# Cysteine-rich CPCC domain-containing protein: what each mutation did to an antibody Fv

The target is a bacterial cysteine-rich CPCC domain-containing protein.

Target sequence: MMQEKESRLPCPCCESLTIGVRDDYEICPVCGWEDDPVQSDDPTFAGGANQSSLNEARKHWQTTRTKVH

Starting antibody, heavy chain (HC) then light chain (LC): VH: EVQLVESGGGLVQPGGSLRLSCAASGFTEPINNIHWVRQAPGKGLEWVAVIYASLGTTAYADSVKGRFTISADTSKNTAYLQMNSLRAEDTAVYYCARLVLDDLILEYYWGQGTLVTVSS VL: DIQMTQSPSSLSASVGDRVTITCRASQDIRDYLAWYQQKPGKAPKLLIYSADNLQSGVPSRFSGSGSGTDFTLTISSLQPEDFATYYCQQNKRRIQTFGQGTKVEIK

Computed backbone of the complex, before any changes:
Amino acid sequence: MMQEKESRLPCPCCESLTIGVRDDYEICPVCGWEDDPVQSDDPTFAGGANQSSLNEARKHWQTTRTKVH
Amino acid sequence: EVQLVESGGGLVQPGGSLRLSCAASGFTEPINNIHWVRQAPGKGLEWVAVIYASLGTTAYADSVKGRFTISADTSKNTAYLQMNSLRAEDTAVYYCARLVLDDLILEYYWGQGTLVTVSS
Amino acid sequence: DIQMTQSPSSLSASVGDRVTITCRASQDIRDYLAWYQQKPGKAPKLLIYSADNLQSGVPSRFSGSGSGTDFTLTISSLQPEDFATYYCQQNKRRIQTFGQGTKVEIK
Repeated sequence: MMQEKESRLPCPCCESLTIGVRDDYEICPVCGWEDDPVQSDDPTFAGGANQSSLNEARKHWQTTRTKVH
Repeated sequence: EVQLVESGGGLVQPGGSLRLSCAASGFTEPINNIHWVRQAPGKGLEWVAVIYASLGTTAYADSVKGRFTISADTSKNTAYLQMNSLRAEDTAVYYCARLVLDDLILEYYWGQGTLVTVSS
Repeated sequence: DIQMTQSPSSLSASVGDRVTITCRASQDIRDYLAWYQQKPGKAPKLLIYSADNLQSGVPSRFSGSGSGTDFTLTISSLQPEDFATYYCQQNKRRIQTFGQGTKVEIK
């Protein structure tokens, strides 16, 4: 296997390296966040492409995850 | 060992209901995305539904929308597919699948499937 | 929904042949395309993700190419164990779709 593949950008919600192009409504396959530029520019805005705001989504992600040690 | 195990398949009459389970074990993180994919005998793969447990977001194929409900219980590390108003064309092997990012490599895991037969 | 059309529906080839399977999306999916192999009685196995990334453990004779709407899976030198059905899948949207499959038979 080649060591490096084309780089992915971090998902705004879960930070997994899954986003190919920023601000193009791509859906993170790990957490399901849809990369809505309005919600990225205003992390308090709910009801865009995602019902939750980015701030709310980040909190839910953290609450449901156990950090790997 | 990392695995997904489906259960709950069986024989059911048209119009009946059945709940499938997808139990995850061996993963380092709790479930979040879980997909259901089905395959009718002798036919191709058909995507059915997804849940993203942390966001509560779901999506369904048109063929099952309104009849099937995907859910998850992260405390049990298990996803469910509640199937109502079953029809003969719902007869299939049902697989669950999960995408995980492991050491910067995307990994796709599939269960071995559970058979649902909808027949008079 | 994004429709995925595979071609051909089936093919027969000899060991050592180069096999090419194509998949066309009804709209631009960039590189959000996966290829799967499925043998009778088994779950699908991921071969290629993100159009051209070889999954861990998959032989290097498999390769993927394409972006946008037109994609290709190539097996450079067909082996007896490659008898299987192959599927493409778009995963750009929450609602995902598979191609109808291509059955590869070894002569």

Everything below, structures and outcomes alike, is a computed prediction of how binding changes; nothing was measured. Antibody residues are numbered sequentially along each chain.

## LC R to Y at position 30

R to Y at position 30 of the LC was predicted to weaken binding to the target. R30 sits in CDR-L1, where it lay against the target's V21 and formed a salt bridge with its E26. Y30 rested on D24 and E26 instead, with an H-bond to D24. The likely problem is charge: this patch of the target is acidic, and tyrosine has no positive charge to offer it. The parent sequence kept R30.

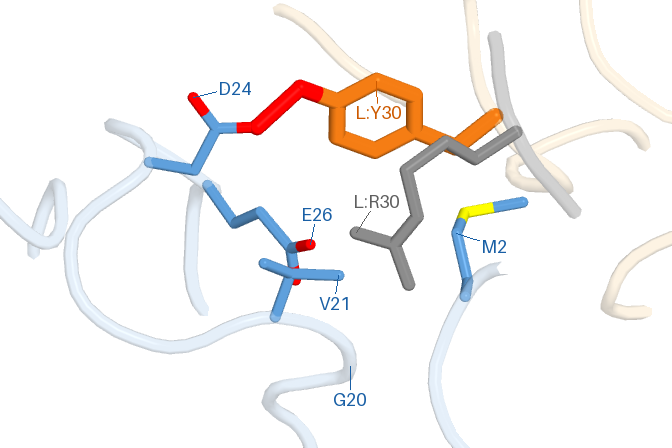
LC R30Y beside the target's M2, G20, V21, D24 and E26, with the old side chain in gray, the new one in orange and the target's residues in blue. Throughout, dashed lines are the polar contacts of just the one model drawn; some don't hold up in repeat predictions, and the text doesn't count them.

## HC Y to F at position 52, LC R to N at position 30, LC Q to E at position 55

In our computational screen, this trio was predicted to weaken binding. In CDR-H2, Y52 had sat against the target's C31 and G32, and F52 kept both while reaching P29 and V30. In CDR-L1, N30 held an H-bond to E26 but lost the salt bridge and the contact with V21. Position 55, in CDR-L2, had no steady contact either way. Elsewhere, LC Y32 gained an H-bond to the backbone of T18, and LC R94 gained one to N50. Losing the positive charge at LC 30 may again have hurt, but the round doesn't separate the three. None was carried forward.

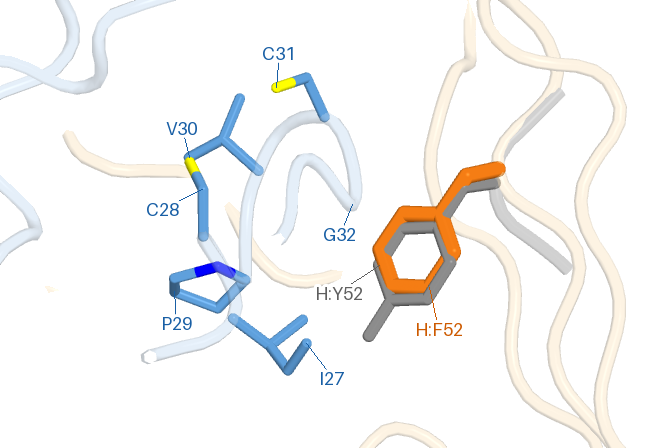
HC Y52F with the target's I27, C28, P29, V30, C31 and G32.

## HC N to F at position 32, LC Y to H at position 32

N to F at HC position 32 together with Y to H at LC position 32 was likely, relative to the parent sequence, neutral for binding the target. In CDR-H1, N32 touched the target's W61, and F32 spread over W61, T64 and R65. In CDR-L1, Y32 had H-bonds to E26 and to the backbone of G20, as well as resting on E26; H32 kept only the last. LC R94 also picked up an H-bond to N50. Gains on one chain may have offset losses on the other, though that is a guess. The parent sequence stayed as it was.

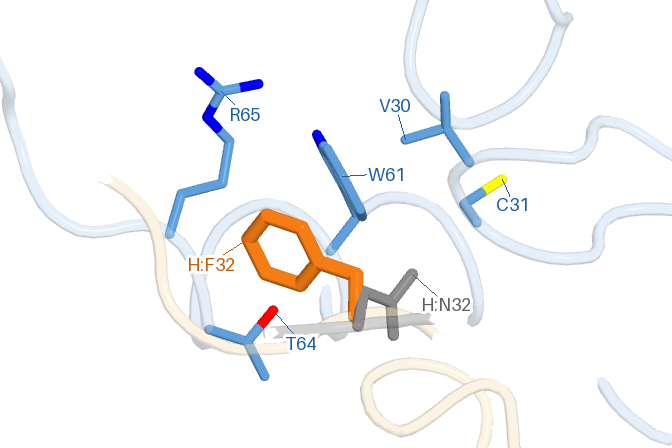
HC N32F with the target's V30, C31, W61, T64 and R65.

## HC Y to F at position 52, LC N to T at position 53, LC K to R at position 92

When we put these three mutations into the binder, predicted affinity for the target held. F52 again extended its contact from C31 and G32 to P29 and V30. In CDR-L2, N53 had only grazed the target's K5, and T53 had no steady contact. In CDR-L3, K92 had been at the fringe near I27, while R92 formed a salt bridge with D24. Opposite charges make that pairing sensible, yet it brought no predicted gain on this parent, and the contacts don't say why. The trio was set aside.

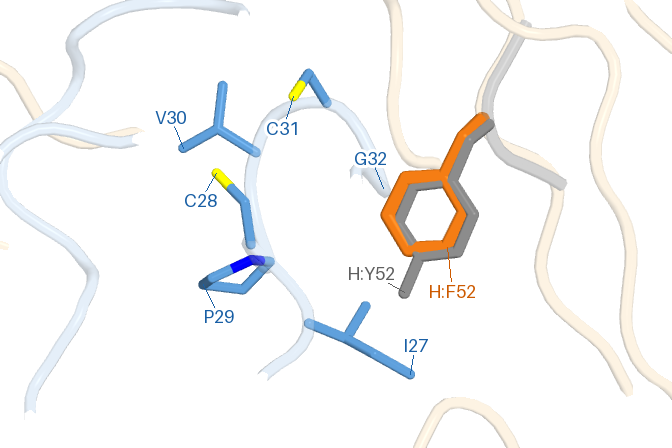
HC Y52F, here made alongside the two LC mutations, with the target's I27, C28, P29, V30, C31 and G32.

## HC E to Y at position 29, HC L to I at position 99

Following E to Y at position 29 and L to I at position 99, both in the HC, this binder was predicted to bind the target more strongly. In CDR-H1, E29 had only brushed R65 and V68; Y29 lay across R65, T66 and K67. Nearby, T28 gained contact with K67 and a backbone-to-backbone H-bond with V68. In CDR-H3, I99 rested on P29 just as L99 had. The aromatic ring probably offers a broader contact surface than glutamate did, but the two mutations were never tested apart. Both entered the parent sequence.

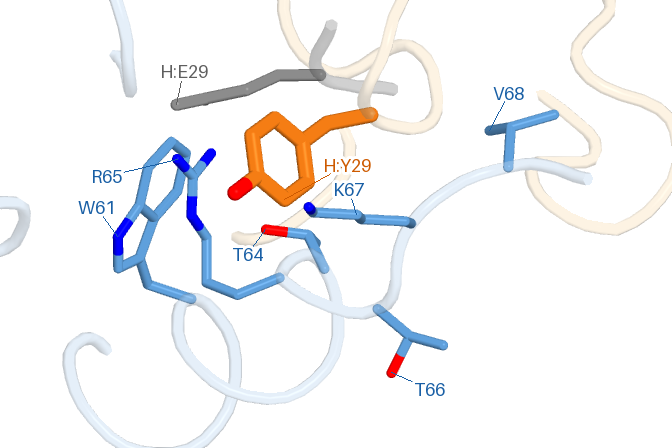
HC E29Y with the target's W61, T64, R65, T66, K67 and V68.

## LC K to N at position 92

With K to N at position 92 of the LC, the binder's engagement with the target was predicted to be preserved. K92, in CDR-L3, had only a marginal contact with I27, and so did N92. With so little contact to begin with, shortening the side chain and removing its charge probably had little to disturb. The parent sequence kept K92.

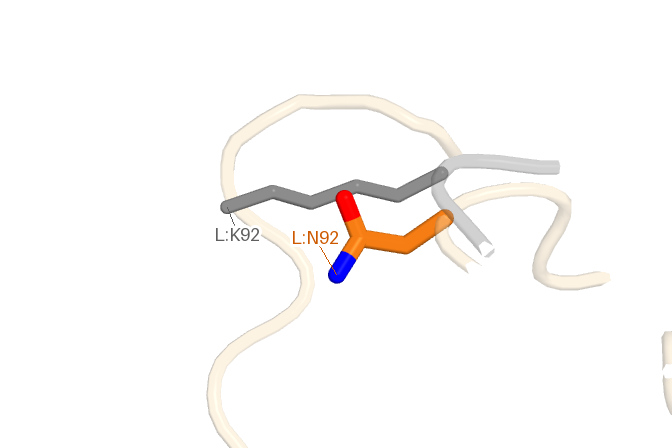
LC K92N, with no target residue close enough to be drawn.

## LC Y to Q at position 32, LC D to E at position 52, LC K to I at position 92

This LC trio was predicted to leave binding to the target unchanged. Q32 lost the tyrosine's H-bonds to E26 and the G20 backbone, keeping only a light touch on E26. D52, in CDR-L2, had grazed K5, and E52 had no steady contact. I92 stayed at the edge of I27, like the lysine. LC R30 also let go of V21 and LC D31 lost its salt bridge with R8, while R94 gained an H-bond to N50. For so many lost contacts, a flat result is surprising; perhaps the tyrosine's H-bonds contributed little. Nothing was carried forward.

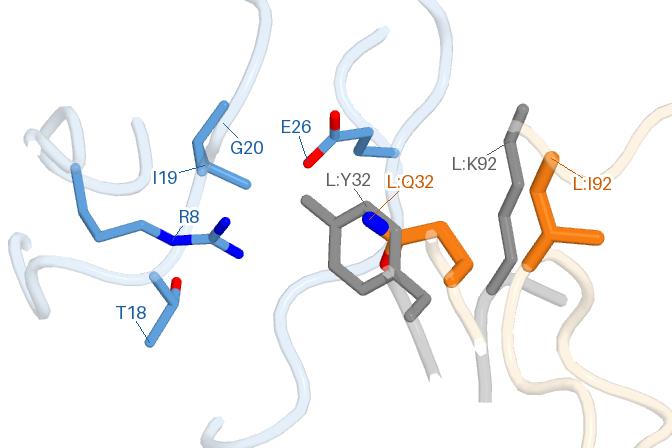
LC Y32Q and K92I with the target's R8, T18, I19, G20 and E26.

## LC Y to L at position 32

In our computational screen, Y to L at position 32 of the LC was predicted to strengthen binding. L32 gave up both of the tyrosine's H-bonds but still rested on E26, and the neighboring D31 lost its salt bridge with R8. On contacts alone this looks like a loss, so the list doesn't explain the gain. One inference is that a nonpolar side chain suits this spot without needing polar partners. L32 joined the parent sequence, alongside Y29 and I99 in the HC.

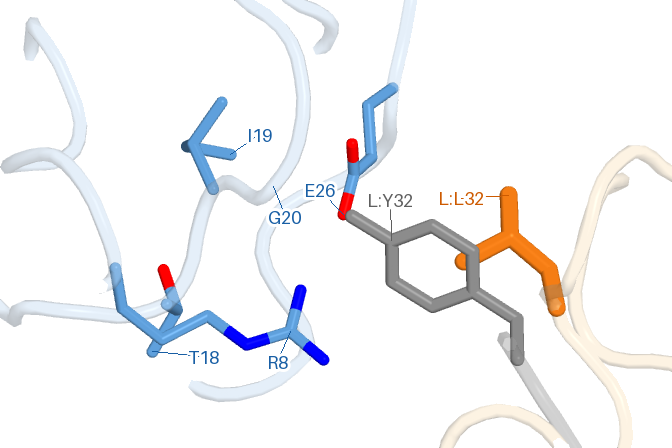
LC Y32L with the target's R8, T18, I19, G20 and E26.

## HC N to T at position 33

N to T at position 33 of the HC was likely, relative to the parent sequence, neutral for binding the target. In CDR-H1, N33 reached the backbone of P29 and V30 with H-bonds; T33 kept only the one to V30. Y29 gained contact with T66, while N32 lost its contact with W61. Threonine is also small and polar, which probably explains why the swap was tolerated. N33 stayed.

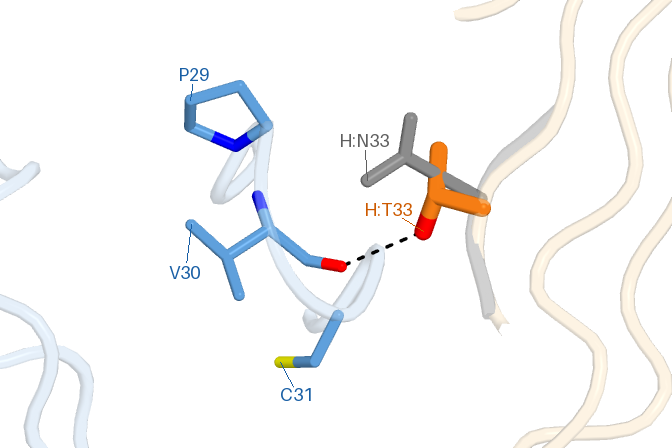
HC N33T with the target's P29, V30 and C31.

## HC P to V at position 30, LC K to L at position 92

When we put P to V at HC position 30 and K to L at LC position 92 into the binder, predicted affinity for the target fell sharply. P30, in CDR-H1, rested on V68. V30 kept that contact, added T66, and formed a backbone-to-backbone H-bond with T66. L92 stayed at the margin near I27, as K92 had. Nothing in these contacts accounts for so large a drop, and the round can't say which mutation caused it. Both were dropped.

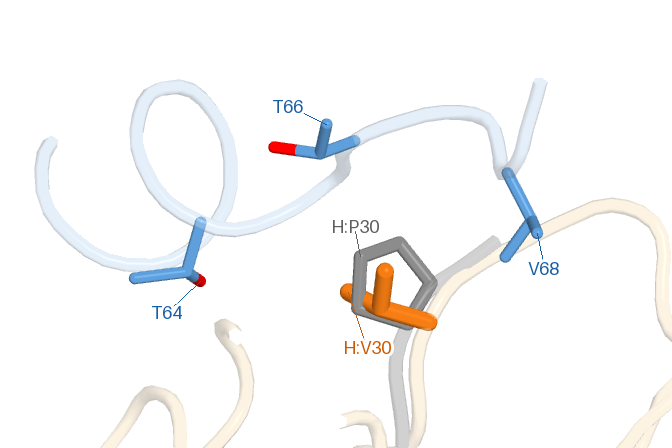
HC P30V with the target's T64, T66 and V68.

## HC Y to L at position 29, HC N to R at position 33, LC Y to D at position 49

Following these three mutations, this binder was predicted to bind the target more weakly. L29 had no steady contact, where Y29 had covered R65 and K67. R33 kept an H-bond to the backbone of P29 but lost the one to V30. Y49, a framework residue, had barely met R8, and D49 had no steady contact. The whole binder also shifted: HC N32 left W61, L55 left G32 and I99 left P29, while N32 and S54 found new H-bonds around P29, C31 and T64. A long, charged arginine may fit poorly where asparagine sat, but the shift blurs any single cause. The parent sequence was unchanged.

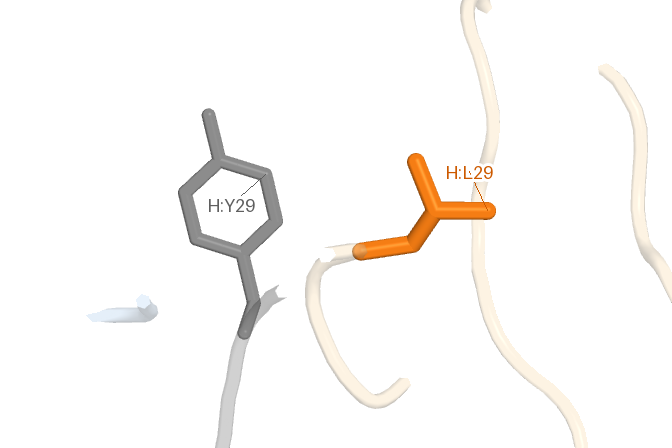
HC Y29L, with the old binder laid onto the new pose and no target residue close enough to be drawn.

## HC Y to M at position 52, HC S to F at position 54

With Y to M at position 52 and S to F at position 54, both in CDR-H2, the binder's engagement with the target was predicted to be impaired. M52 rested on C31 and G32, just as Y52 had. S54 had sat against H60 and W61; F54 kept W61 but exchanged H60 for T64. Since most contacts survived, the cause isn't obvious; the much larger phenylalanine may crowd a spot that suited serine. Neither mutation was kept.

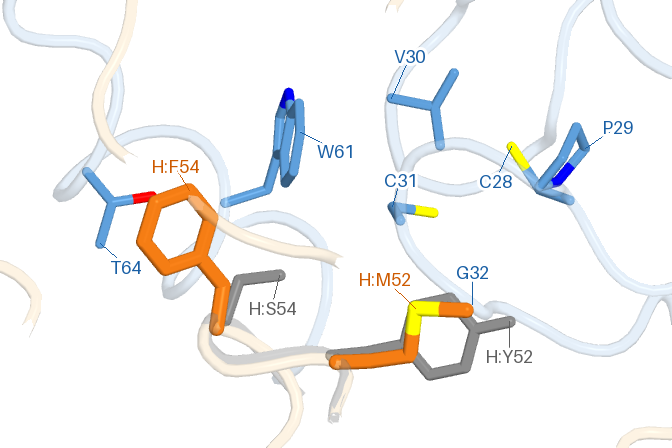
HC Y52M and S54F with the target's C28, P29, V30, C31, G32, W61 and T64.

## HC T to W at position 28, HC Y to S at position 52, HC S to I at position 54

This HC trio was predicted to weaken binding to the target by a wide margin. W28 still met K67 but lost the backbone H-bond with V68. S52 made an H-bond to the backbone of C31 in place of the tyrosine's contact with C31 and G32. I54 stayed against H60 and W61 and added an H-bond from its own backbone to H60. Y29 gained W61, while N33 exchanged its H-bond to the V30 backbone for contact with C31. Serine is probably too small to replace an aromatic ring at 52, though the three changes can't be separated. All were discarded.

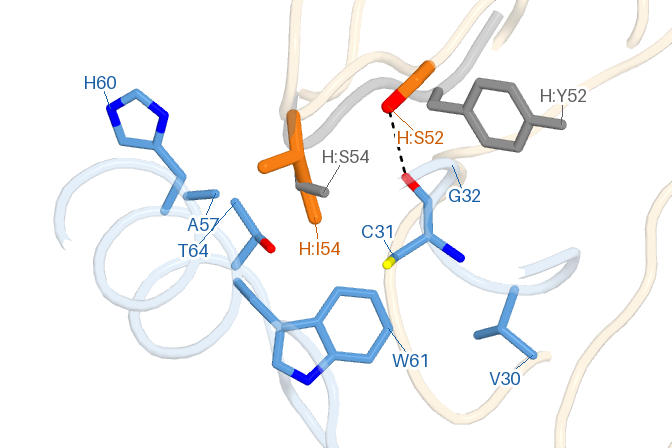
HC S54I and Y52S with the target's V30, C31, G32, A57, H60, W61 and T64.

## HC Y to F at position 52, LC N to T at position 53, LC K to R at position 92, on the newer parent

In our computational screen, this trio, now placed on a parent carrying Y29, I99 and L32, was predicted to strengthen binding. F52 kept C31 and G32 and added V30. T53 grazed R8, as N53 had. R92 formed a salt bridge with D24 and, this time, H-bonds to the backbone of D24 and Y25, where K92 had only skirted I27. The positive charge near D24 is a plausible contributor, but the three mutations were only ever tried together. All three entered the parent sequence.

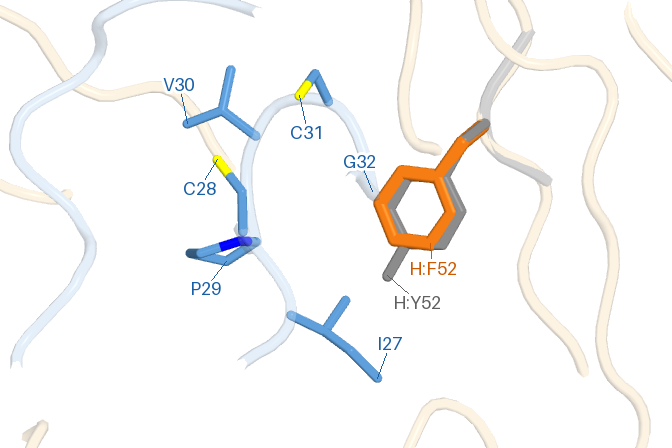
HC Y52F on the newer parent, with the target's I27, C28, P29, V30, C31 and G32.

## HC N to R at position 33, LC R to G at position 30, LC L to F at position 32

This combination was likely, relative to the parent sequence, strongly detrimental to binding the target. R30 by now bridged both D24 and E26, and G30 had no steady contact at all. F32 touched R8, G20 and E26, more than L32 had. R33 met P29 but lost its H-bond to the V30 backbone. The binder shifted too, with HC N32 leaving W61, L55 leaving G32 and I99 leaving P29. Glycine has no side chain to answer the acidic pair, which probably contributed. The parent sequence held.

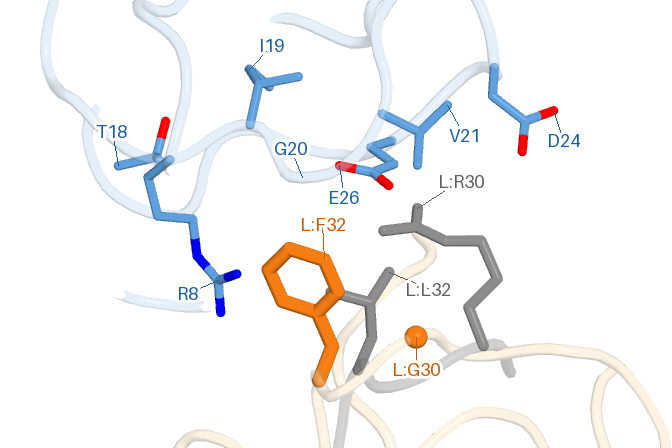
LC L32F and R30G with the target's R8, T18, I19, G20, V21, D24 and E26.

## HC N to I at position 32, HC L to T at position 55, LC R to P at position 30

When we put these three mutations into the binder, predicted affinity for the target fell by a large amount. The binder settled in a different place. L55, in CDR-H2, had rested on G32, W33 and A57; T55 met P37 and formed an H-bond to Y25. I32 moved from W61 to G48, and P30 touched P29 with no salt bridge. The mutations remove a greasy contact and a charge, either of which could matter, but with the pose changed, no single one can be blamed. None was kept.

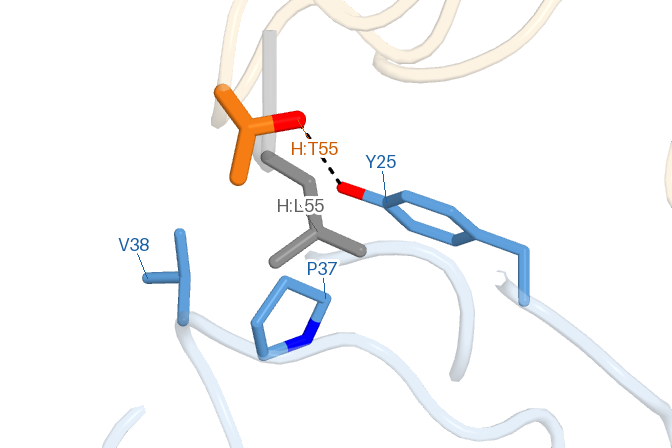
HC L55T, with the old binder laid onto the new pose, beside the target's Y25, P37 and V38.

## HC L to T at position 106, LC R to K at position 30

Following L to T at HC position 106 and R to K at LC position 30, this binder was predicted to bind the target far more weakly. L106, in CDR-H3, had rested on P29, and T106 had no steady contact. K30 kept salt bridges with D24 and E26 and added an H-bond to the D24 backbone, but LC R92 lost its salt bridge with D24. LC D52 gained one with K5. The lost nonpolar contact at P29 may have been costly, though lysine's share is unknown. The parent sequence kept L106 and R30.

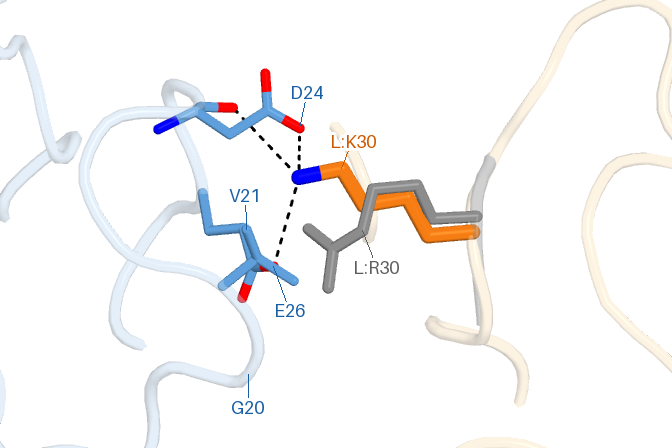
LC R30K with the target's G20, V21, D24 and E26.

## HC L to G at position 104

With L to G at position 104 of the HC, the binder's engagement with the target was predicted to be preserved. L104, in CDR-H3, had touched L17, and G104 had no steady contact. That contact probably contributes little. L104 stayed.

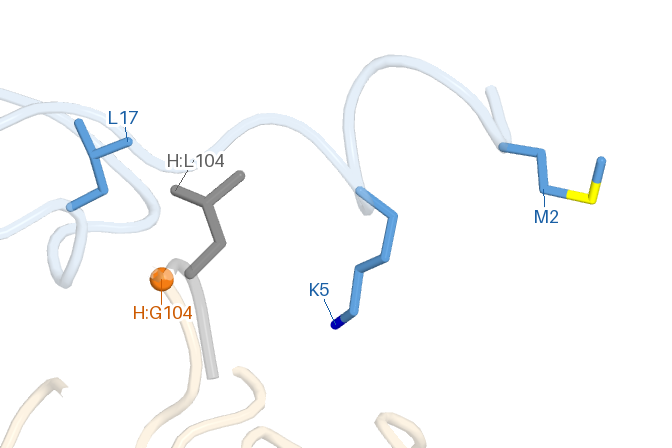
HC L104G with the target's M2, K5 and L17.

## The final design

The best design carries Y29, F52 and I99 in the HC, and L32, T53 and R92 in the LC. It was predicted to bind far better than the starting antibody.

Final antibody, HC then LC: VH: EVQLVESGGGLVQPGGSLRLSCAASGFTYPINNIHWVRQAPGKGLEWVAVIFASLGTTAYADSVKGRFTISADTSKNTAYLQMNSLRAEDTAVYYCARIVLDDLILEYYWGQGTLVTVSS VL: DIQMTQSPSSLSASVGDRVTITCRASQDIRDLLAWYQQKPGKAPKLLIYSADTLQSGVPSRFSGSGSGTDFTLTISSLQPEDFATYYCQQNRRRIQTFGQGTKVEIK

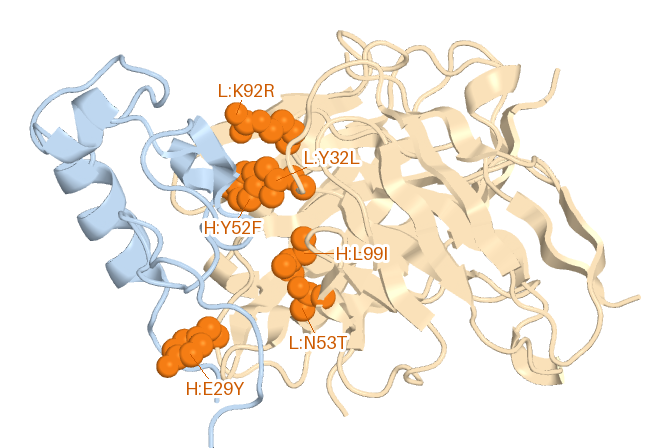
The whole final complex, with the target in pale blue, the binder in pale orange and the side chains that differ from the start as orange spheres.

## What this target wants from a binder

The predictions favor positive charge facing the target's D24 and E26. Arginine at LC 30 was never bettered: tyrosine alone was worse, and asparagine, glycine, proline and lysine all lost in company. Arginine at LC 92 can add to this, but its benefit appeared only on the newer parent and with two other mutations.

Around P29 to G32, they favor nonpolar or aromatic side chains at HC 52, 55, 99 and 106. Phenylalanine at 52 had mixed results across its combinations, while methionine and serine there came only in losing ones. At HC 33, a small polar residue that can H-bond to the backbone of V30 looks safest; arginine appeared only in losing sets.

Along R65 to V68, tyrosine at HC 29 is favored, and HC T28 and P30 are best left alone. Near H60 and W61, keep the small serine at HC 54, since both bulkier replacements came in losing combinations.

At LC 32, leucine is the clearest single gain; the tyrosine's H-bonds seem dispensable. HC 104 tolerates even glycine, so it may be a place to experiment. Above all, be wary of stacking changes at several contact positions: the large predicted losses all came from combinations, and those rarely reveal which mutation was at fault.